The target is a BLUF domain-containing protein from Pseudovibrio.

Target sequence: MAVSQLCYRSRIHWPALKHDLEAEMDLTLTRIRRINSRVGVTGALILTDTHIFQLLEGPWTAVKHTFECVLQDRRHSHLTVVHNSAHDHQLFCGAWMQFFDLRKDEIRPSQLTHHLAGAEERLHRDEIMDLFYLLSLTLSEGRITQRVSLM

Starting minibinder sequence: MTKEEARKKVEKFKEDIKKLGVPEEVAQGQKELLEEYIETMPLEEVAETIEHKKKAYEELAAMN

Computed backbone of the complex, before any changes:
Amino acid sequence: MAVSQLCYRSRIHWPALKHDLEAEMDLTLTRIRRINSRVGVTGALILTDTHIFQLLEGPWTAVKHTFECVLQDRRHSHLTVVHNSAHDHQLFCGAWMQFFDLRKDEIRPSQLTHHLAGAEERLHRDEIMDLFYLLSLTLSEGRITQRVSLM
Amino acid sequence: MTKEEARKKVEKFKEDIKKLGVPEEVAQGQKELLEEYIETMPLEEVAETIEHKKKAYEELAAMN
């Protein structure tokens, strides 16, 4: 079964935020997870002080539709697609949307994550995909994921 | 760049994404958002936003 894998980077758009960033992310994640569970999309969202990186995985039509909705979201800007490929498996299988808040010290699995702050727009595709891969390994090691992502 | 030049870029952007298959309702919503941005942010940032949005809609249109 073909799996679409789509990754993008965007800037948090502060003027559009009506709540603090924590509250906005909580509301967004709740909605994303509900939709994803209905359409078979999985993925991860990485939050830094200034940027969002998001990976979507699933059936082509569901990923495309989710991306259409993402393009209309006014809470971020300067969206750049960094990876768009068909793939034979999902990195985040069994997870509707994993949340990695890199602003918090407790989720920093490697030196790569330390170099991310301030360099978000200079990262290349391979570096961003490696970041998602490294973070996916922390889930395999039994680290807390859903509870931390809701903070 | 002037606000009138920016509004022309927004109109062109709307037409460009409609040619890519974006429904009129969605394209109009994006135009209205960008017109709001013309009034609320630096015009250079508006131009950058248009370019990023255009490339993103091109990626969407290229998906199989």

All structures and outcomes here come from computation, and none has been measured in an experiment.

The first variant changes T to Q at position 49, in the binder's third helix, and ranks higher than the start. Threonine only grazes target H78, whereas glutamine packs against it, probably because the longer side chain spans the gap. This variant becomes the incumbent, the best design so far and the base for further changes.

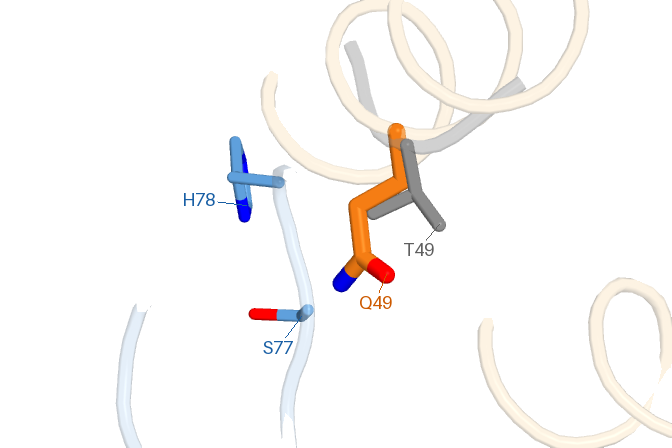
T to Q at position 49 beside target S77 and H78, with the old side chain gray, the new one orange and target residues blue. Throughout, dashed lines are the polar contacts of just the one model drawn; the text follows the consensus of the predictions, so the two can differ.

Next come E to D at position 48, Q to R at 49, H to Q at 52 and M to A at 63, together a large predicted loss. The first three original residues meet target H78 from helix 3, while M63, in the binder's tail, lies against target L6 and K64. The variant cannot be placed reliably on the target, so no single change can be blamed.

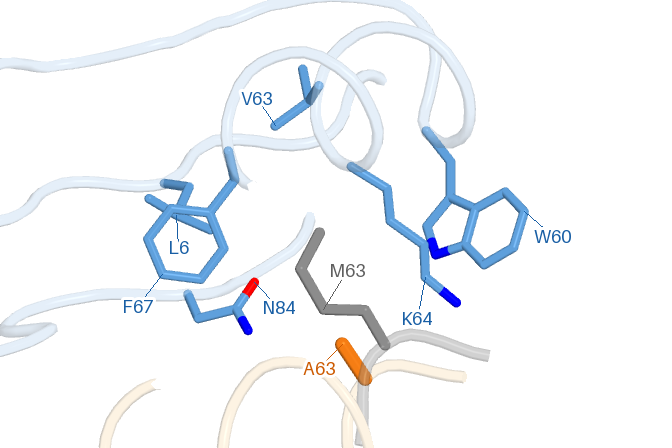
M to A at position 63, overlaid on the incumbent's pose near target L6, W60 and K64.

With Y to F at position 37, in helix 2, the design scores far below the incumbent. Both rings rest against target H13. The side chain loses only its hydroxyl, and the contacts do not explain the drop.

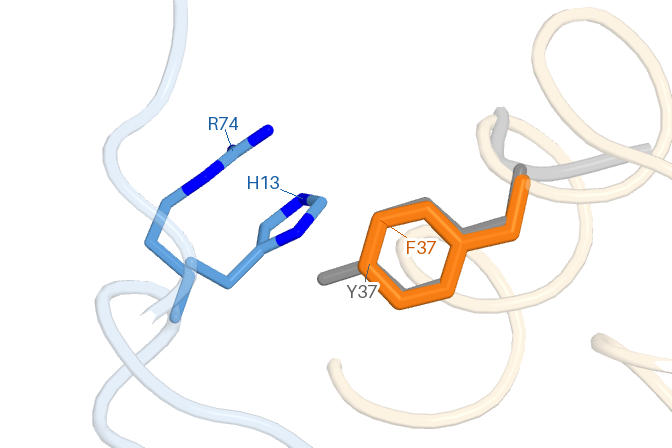
Y to F at position 37, with target H13 and R74.

A variant combining V to Y at position 26, Y to T at 37, M to H at 41 and E to Q at 45 ranks much worse. In the incumbent, V26 touches target Q72, Y37 and, faintly, M41 meet target H13, and E45 lies against target H78. No dependable binding arrangement emerges, leaving the effects of altered size and charge entangled.

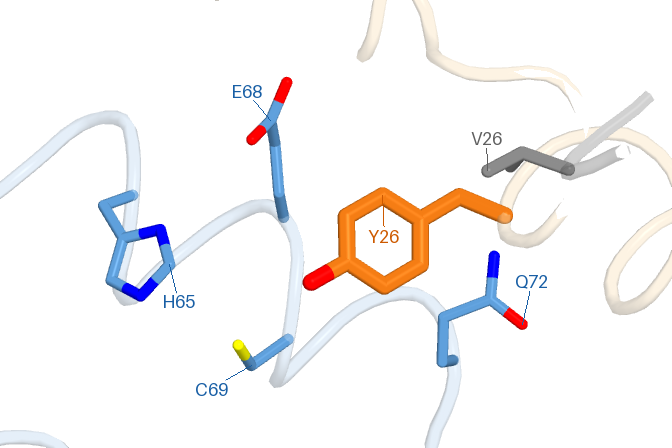
V to Y at position 26, near target E68 and Q72.

Changing Y to F at position 57, in helix 3, gives a large predicted loss. The ring stays on target L71, and binder Q30 gains contacts with target L71 and Q72. However, binder V26 leaves target Q72, and binder L60 leaves target E68 and L71. The cost may lie in this disturbed packing nearby.

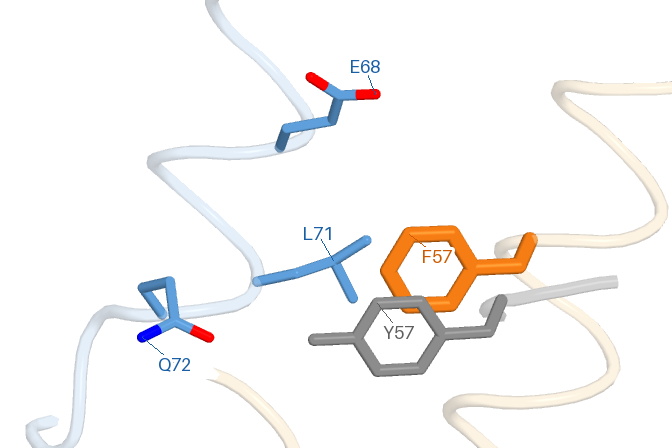
Y to F at position 57, with target E68, L71 and Q72.

The combination of L to A at position 33, E to Q at 36, Y to R at 57 and E to L at 59 ranks far lower. Binder L33 and E36 normally hold target R74 by packing and a salt bridge, while Y57 and E59 touch target L71 and V81. Removing both bulk and negative charge beside R74 plausibly hurts, but there is no trustworthy model of the complex to confirm it.

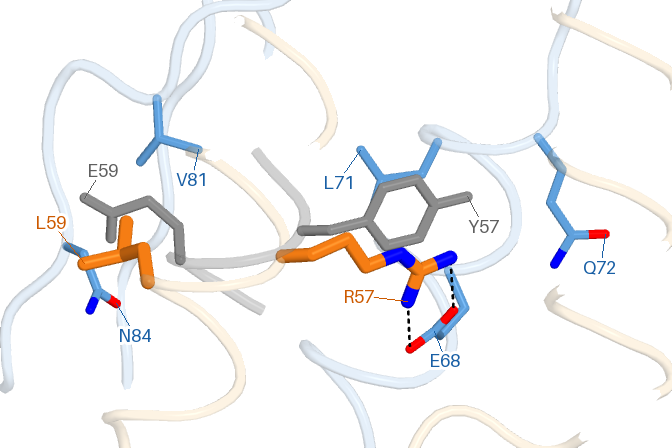
E to L at position 59 and Y to R at 57, with target E68, L71, V81 and N84.

On its own, Y to R at position 57 scores below the incumbent. Arginine keeps the contact with target L71 and adds a salt bridge to target E68. Elsewhere, binder Y37 loses target H13, binder L60 loses target E68, and binder M63 shifts from target K64 to W60. A new charge pair apparently does not repay the rearranged packing.

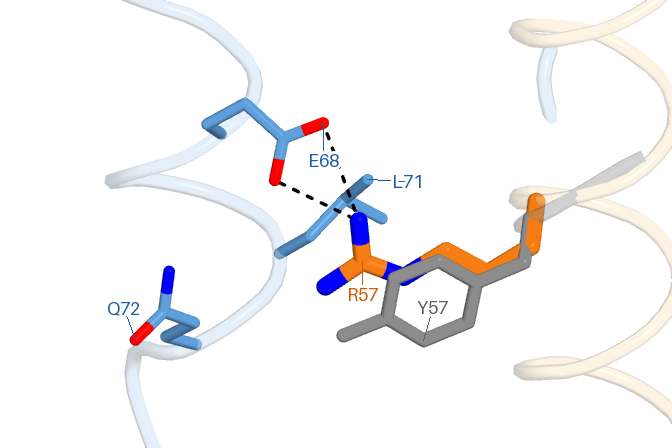
Y to R at position 57, beside target E68 and L71.

A change of K to R at position 53, in helix 3, ranks much worse. Lysine hardly reaches target L71, while arginine hydrogen-bonds to its backbone, and binder Q30 and Y37 also gain bonds to the target backbone. Yet binder V26 loses its packing with target Q72, as does binder L60 with target K64 and E68. Again, added polar contacts seem a poor trade.

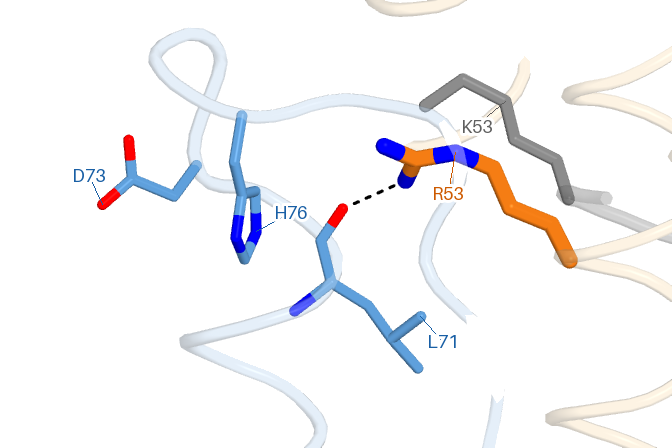
K to R at position 53, with target L71, D73 and H76.

Making Y to F at position 37, H to Q at 52, K to Y at 53 and E to I at 59 together brings a predicted gain, and all four enter the incumbent. Binder F37 touches target S77 as well as H13, and Q52 stays on target H78 while hydrogen-bonding to T80. Binder Y53 now covers target L71 and L79, and I59 meets target V81 and N84. At target H78, binder E45 replaces E48 as a hydrogen-bond partner, and binder M41 makes contact.

An aromatic ring against leucines and an isoleucine against valine are sensible hydrophobic matches, though none of the changes can be credited separately. Phenylalanine at 37 is costly alone, so its effect either depends on context or is outweighed here.

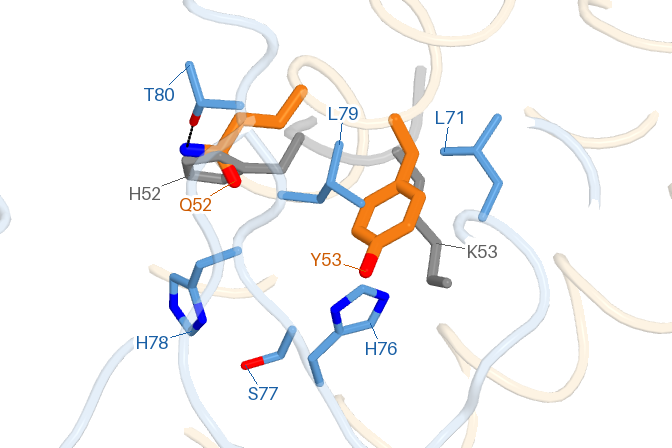
H to Q at position 52 and K to Y at 53, with target L71, H78, L79 and T80.

The variant with L to D at position 60, late in helix 3, scores far below the new incumbent. Leucine sits against target K64, F67 and E68, and with aspartate no convincing complex is predicted. A short, charged side chain is probably ill suited to burial beside a phenyl ring and a glutamate.

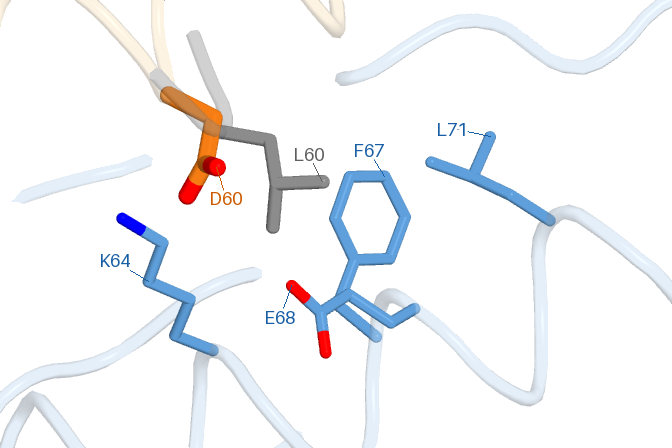
L to D at position 60, overlaid on the incumbent's pose beside target K64, F67, E68 and L71.

Changing M to N at position 63 leaves the ranking about level, and the incumbent stays. Methionine packs against target L6, V63 and K64, whereas asparagine touches target W60 and hydrogen-bonds to target N84. The tail seems able to exchange one set of contacts for another.

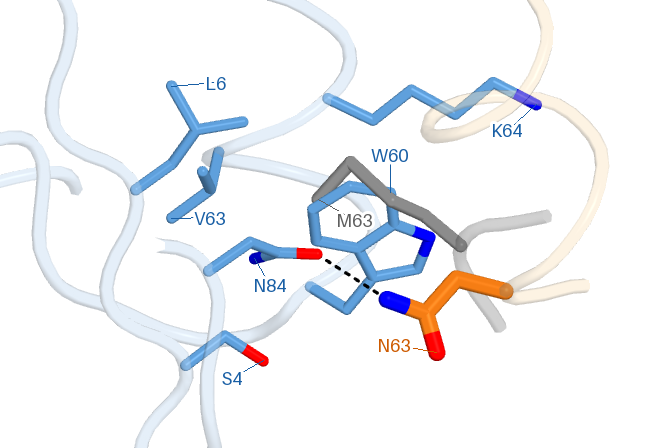
M to N at position 63, among target L6, W60, V63, K64 and N84.

In the loop between helices 2 and 3, M to F at position 41 ranks better and is carried forward. Phenylalanine keeps methionine's contacts with target H13 and H78 and adds S77, suggesting that a flat ring fits well among these histidines. Binder Q49 gains a hydrogen bond to target H78, although binder F37 leaves target H13 and binder Q52 loses target H78 and T80.

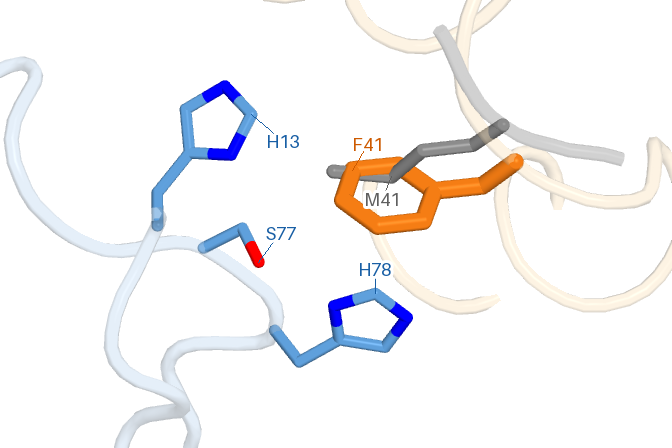
M to F at position 41, with target H13, S77 and H78.

Going from F to Y at position 41 scores about the same, so phenylalanine remains. Tyrosine preserves the ring's packing and adds hydrogen bonds to target H13 and S77. Their benefit may be offset by the cost of taking a hydroxyl out of water, or by contacts lost at binder L60 and M63.

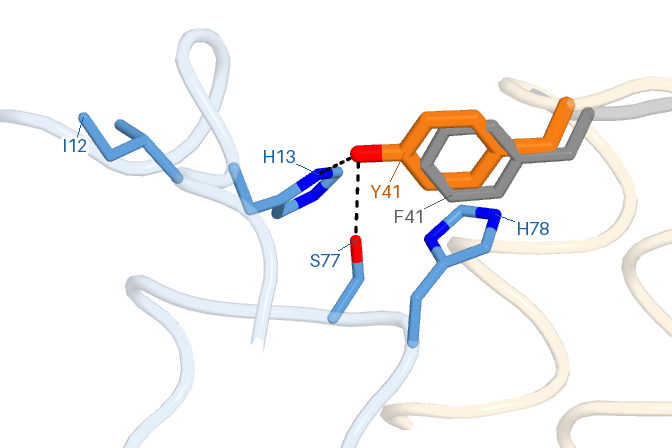
F to Y at position 41, beside target H13, S77 and H78.

Another variant makes F to M at position 37, E to I at 45, L to I at 60 and A to V at 61, for a large predicted loss. In the incumbent, F37 touches target S77, E45 pairs with target R11 and hydrogen-bonds to H78, L60 nestles beside target F67, and A61 has no steady partner. The variant's placement is uncertain. Lost charge at 45 and β-branched residues in the helix are possible causes, neither tested alone.

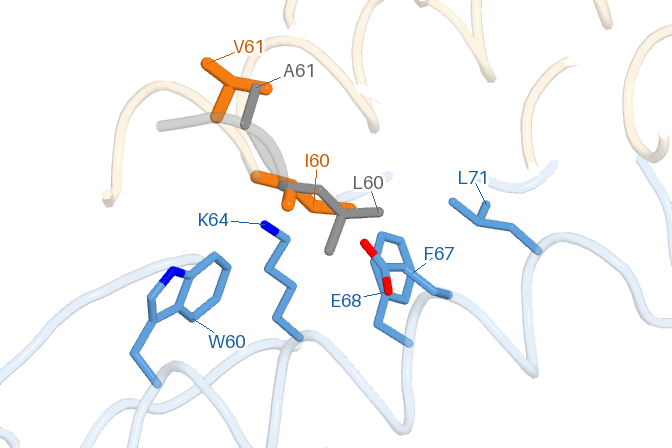
L to I at position 60 and A to V at 61, near target K64, F67, E68 and L71.

With F to H at position 41, the design ranks lower. Histidine only brushes target H13 and gives up the packing on S77 and H78, even as binder E48 gains a salt bridge to target R11. This smaller, more polar ring appears to fill the site less well than phenylalanine or tyrosine.

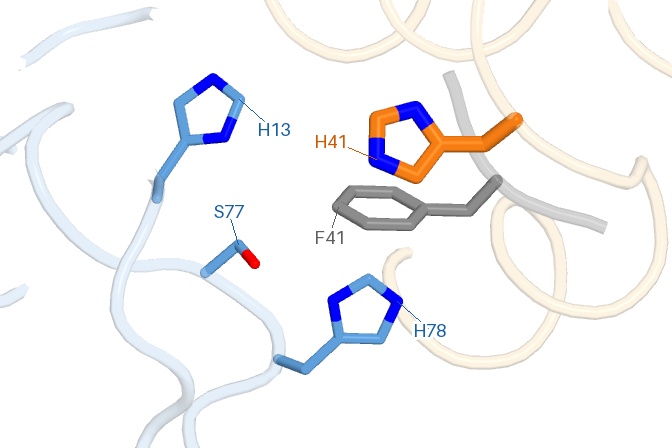
F to H at position 41, with target H13, S77 and H78.

Along helix 3, Q to R at position 49, Y to I at 57, I to T at 59 and L to Y at 60 together score far below the incumbent. They replace the glutamine that hydrogen-bonds to target H78 and side chains that cover target L71, V81 and F67. Tyrosine might crowd the leucine's site, but without a reliable bound structure the cause stays open.

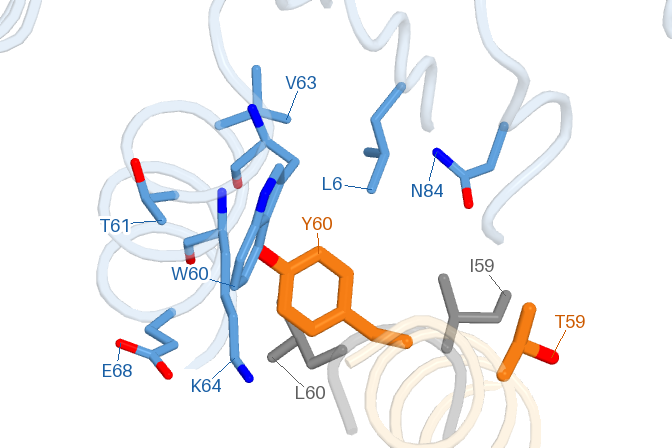
L to Y at position 60 and I to T at 59, overlaid on the incumbent's pose near target K64, E68 and N84.

In helix 2, L to W at position 33 gives neither a clear predicted gain nor a loss and is not kept. Tryptophan retains the contact with target R74 and reaches target H13. Meanwhile, binder E36 loses its salt bridge to R74 and binder F41 loses H13, so the effects may cancel.

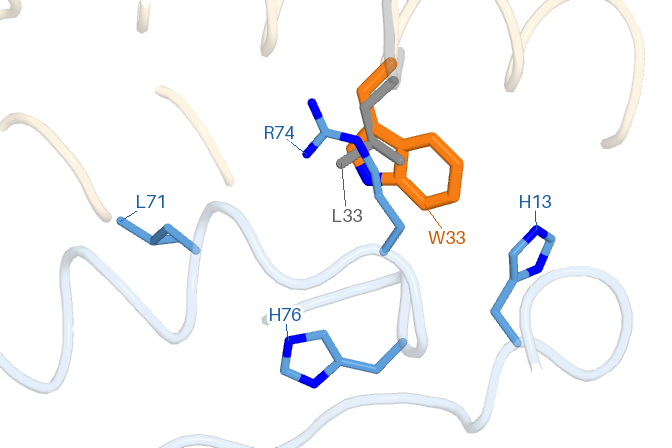
L to W at position 33, with target H13 and R74.

The best design overall is the incumbent established by M to F at position 41. It also carries Y to F at 37, T to Q at 49, H to Q at 52, K to Y at 53 and E to I at 59. It ranks far higher than the start, and its interface is predicted with confidence.

Final sequence: MTKEEARKKVEKFKEDIKKLGVPEEVAQGQKELLEEFIETFPLEEVAEQIEQYKKAYEILAAMN

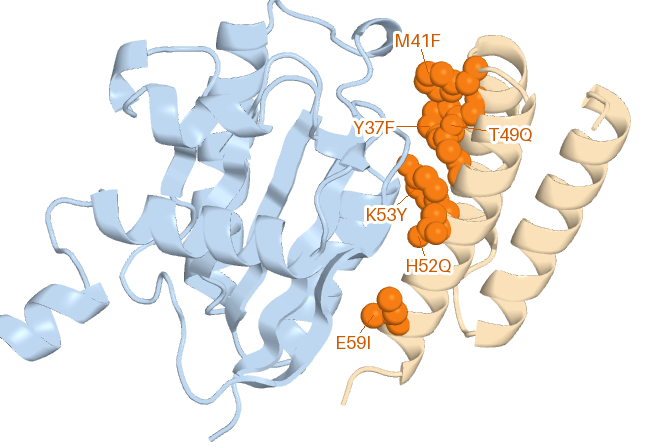
The final complex, with the target pale blue, the binder pale orange and side chains that differ from the start as orange spheres.

The predictions favor a binder that covers target F67, L71, L79 and V81 with a largely hydrophobic helix face: tyrosines at 53 and 57, alanine at 56, isoleucine at 59 and leucine at 60. Around target H13, S77 and H78, they favor phenylalanine or tyrosine at binder position 41 and the reach of glutamine at 49, the positions where single changes bring gains. Binder glutamates at 36 and 45 complement target R74 and R11, though their contributions are not isolated. Binder position 33 accepts leucine or tryptophan, and 63 accepts methionine or asparagine.

The predictions disfavor aspartate at binder position 60, histidine at 41, arginine at 53, and phenylalanine or arginine at 57. More broadly, they favor preserving the packing around binder L60 over adding a hydrogen bond or salt bridge at its expense.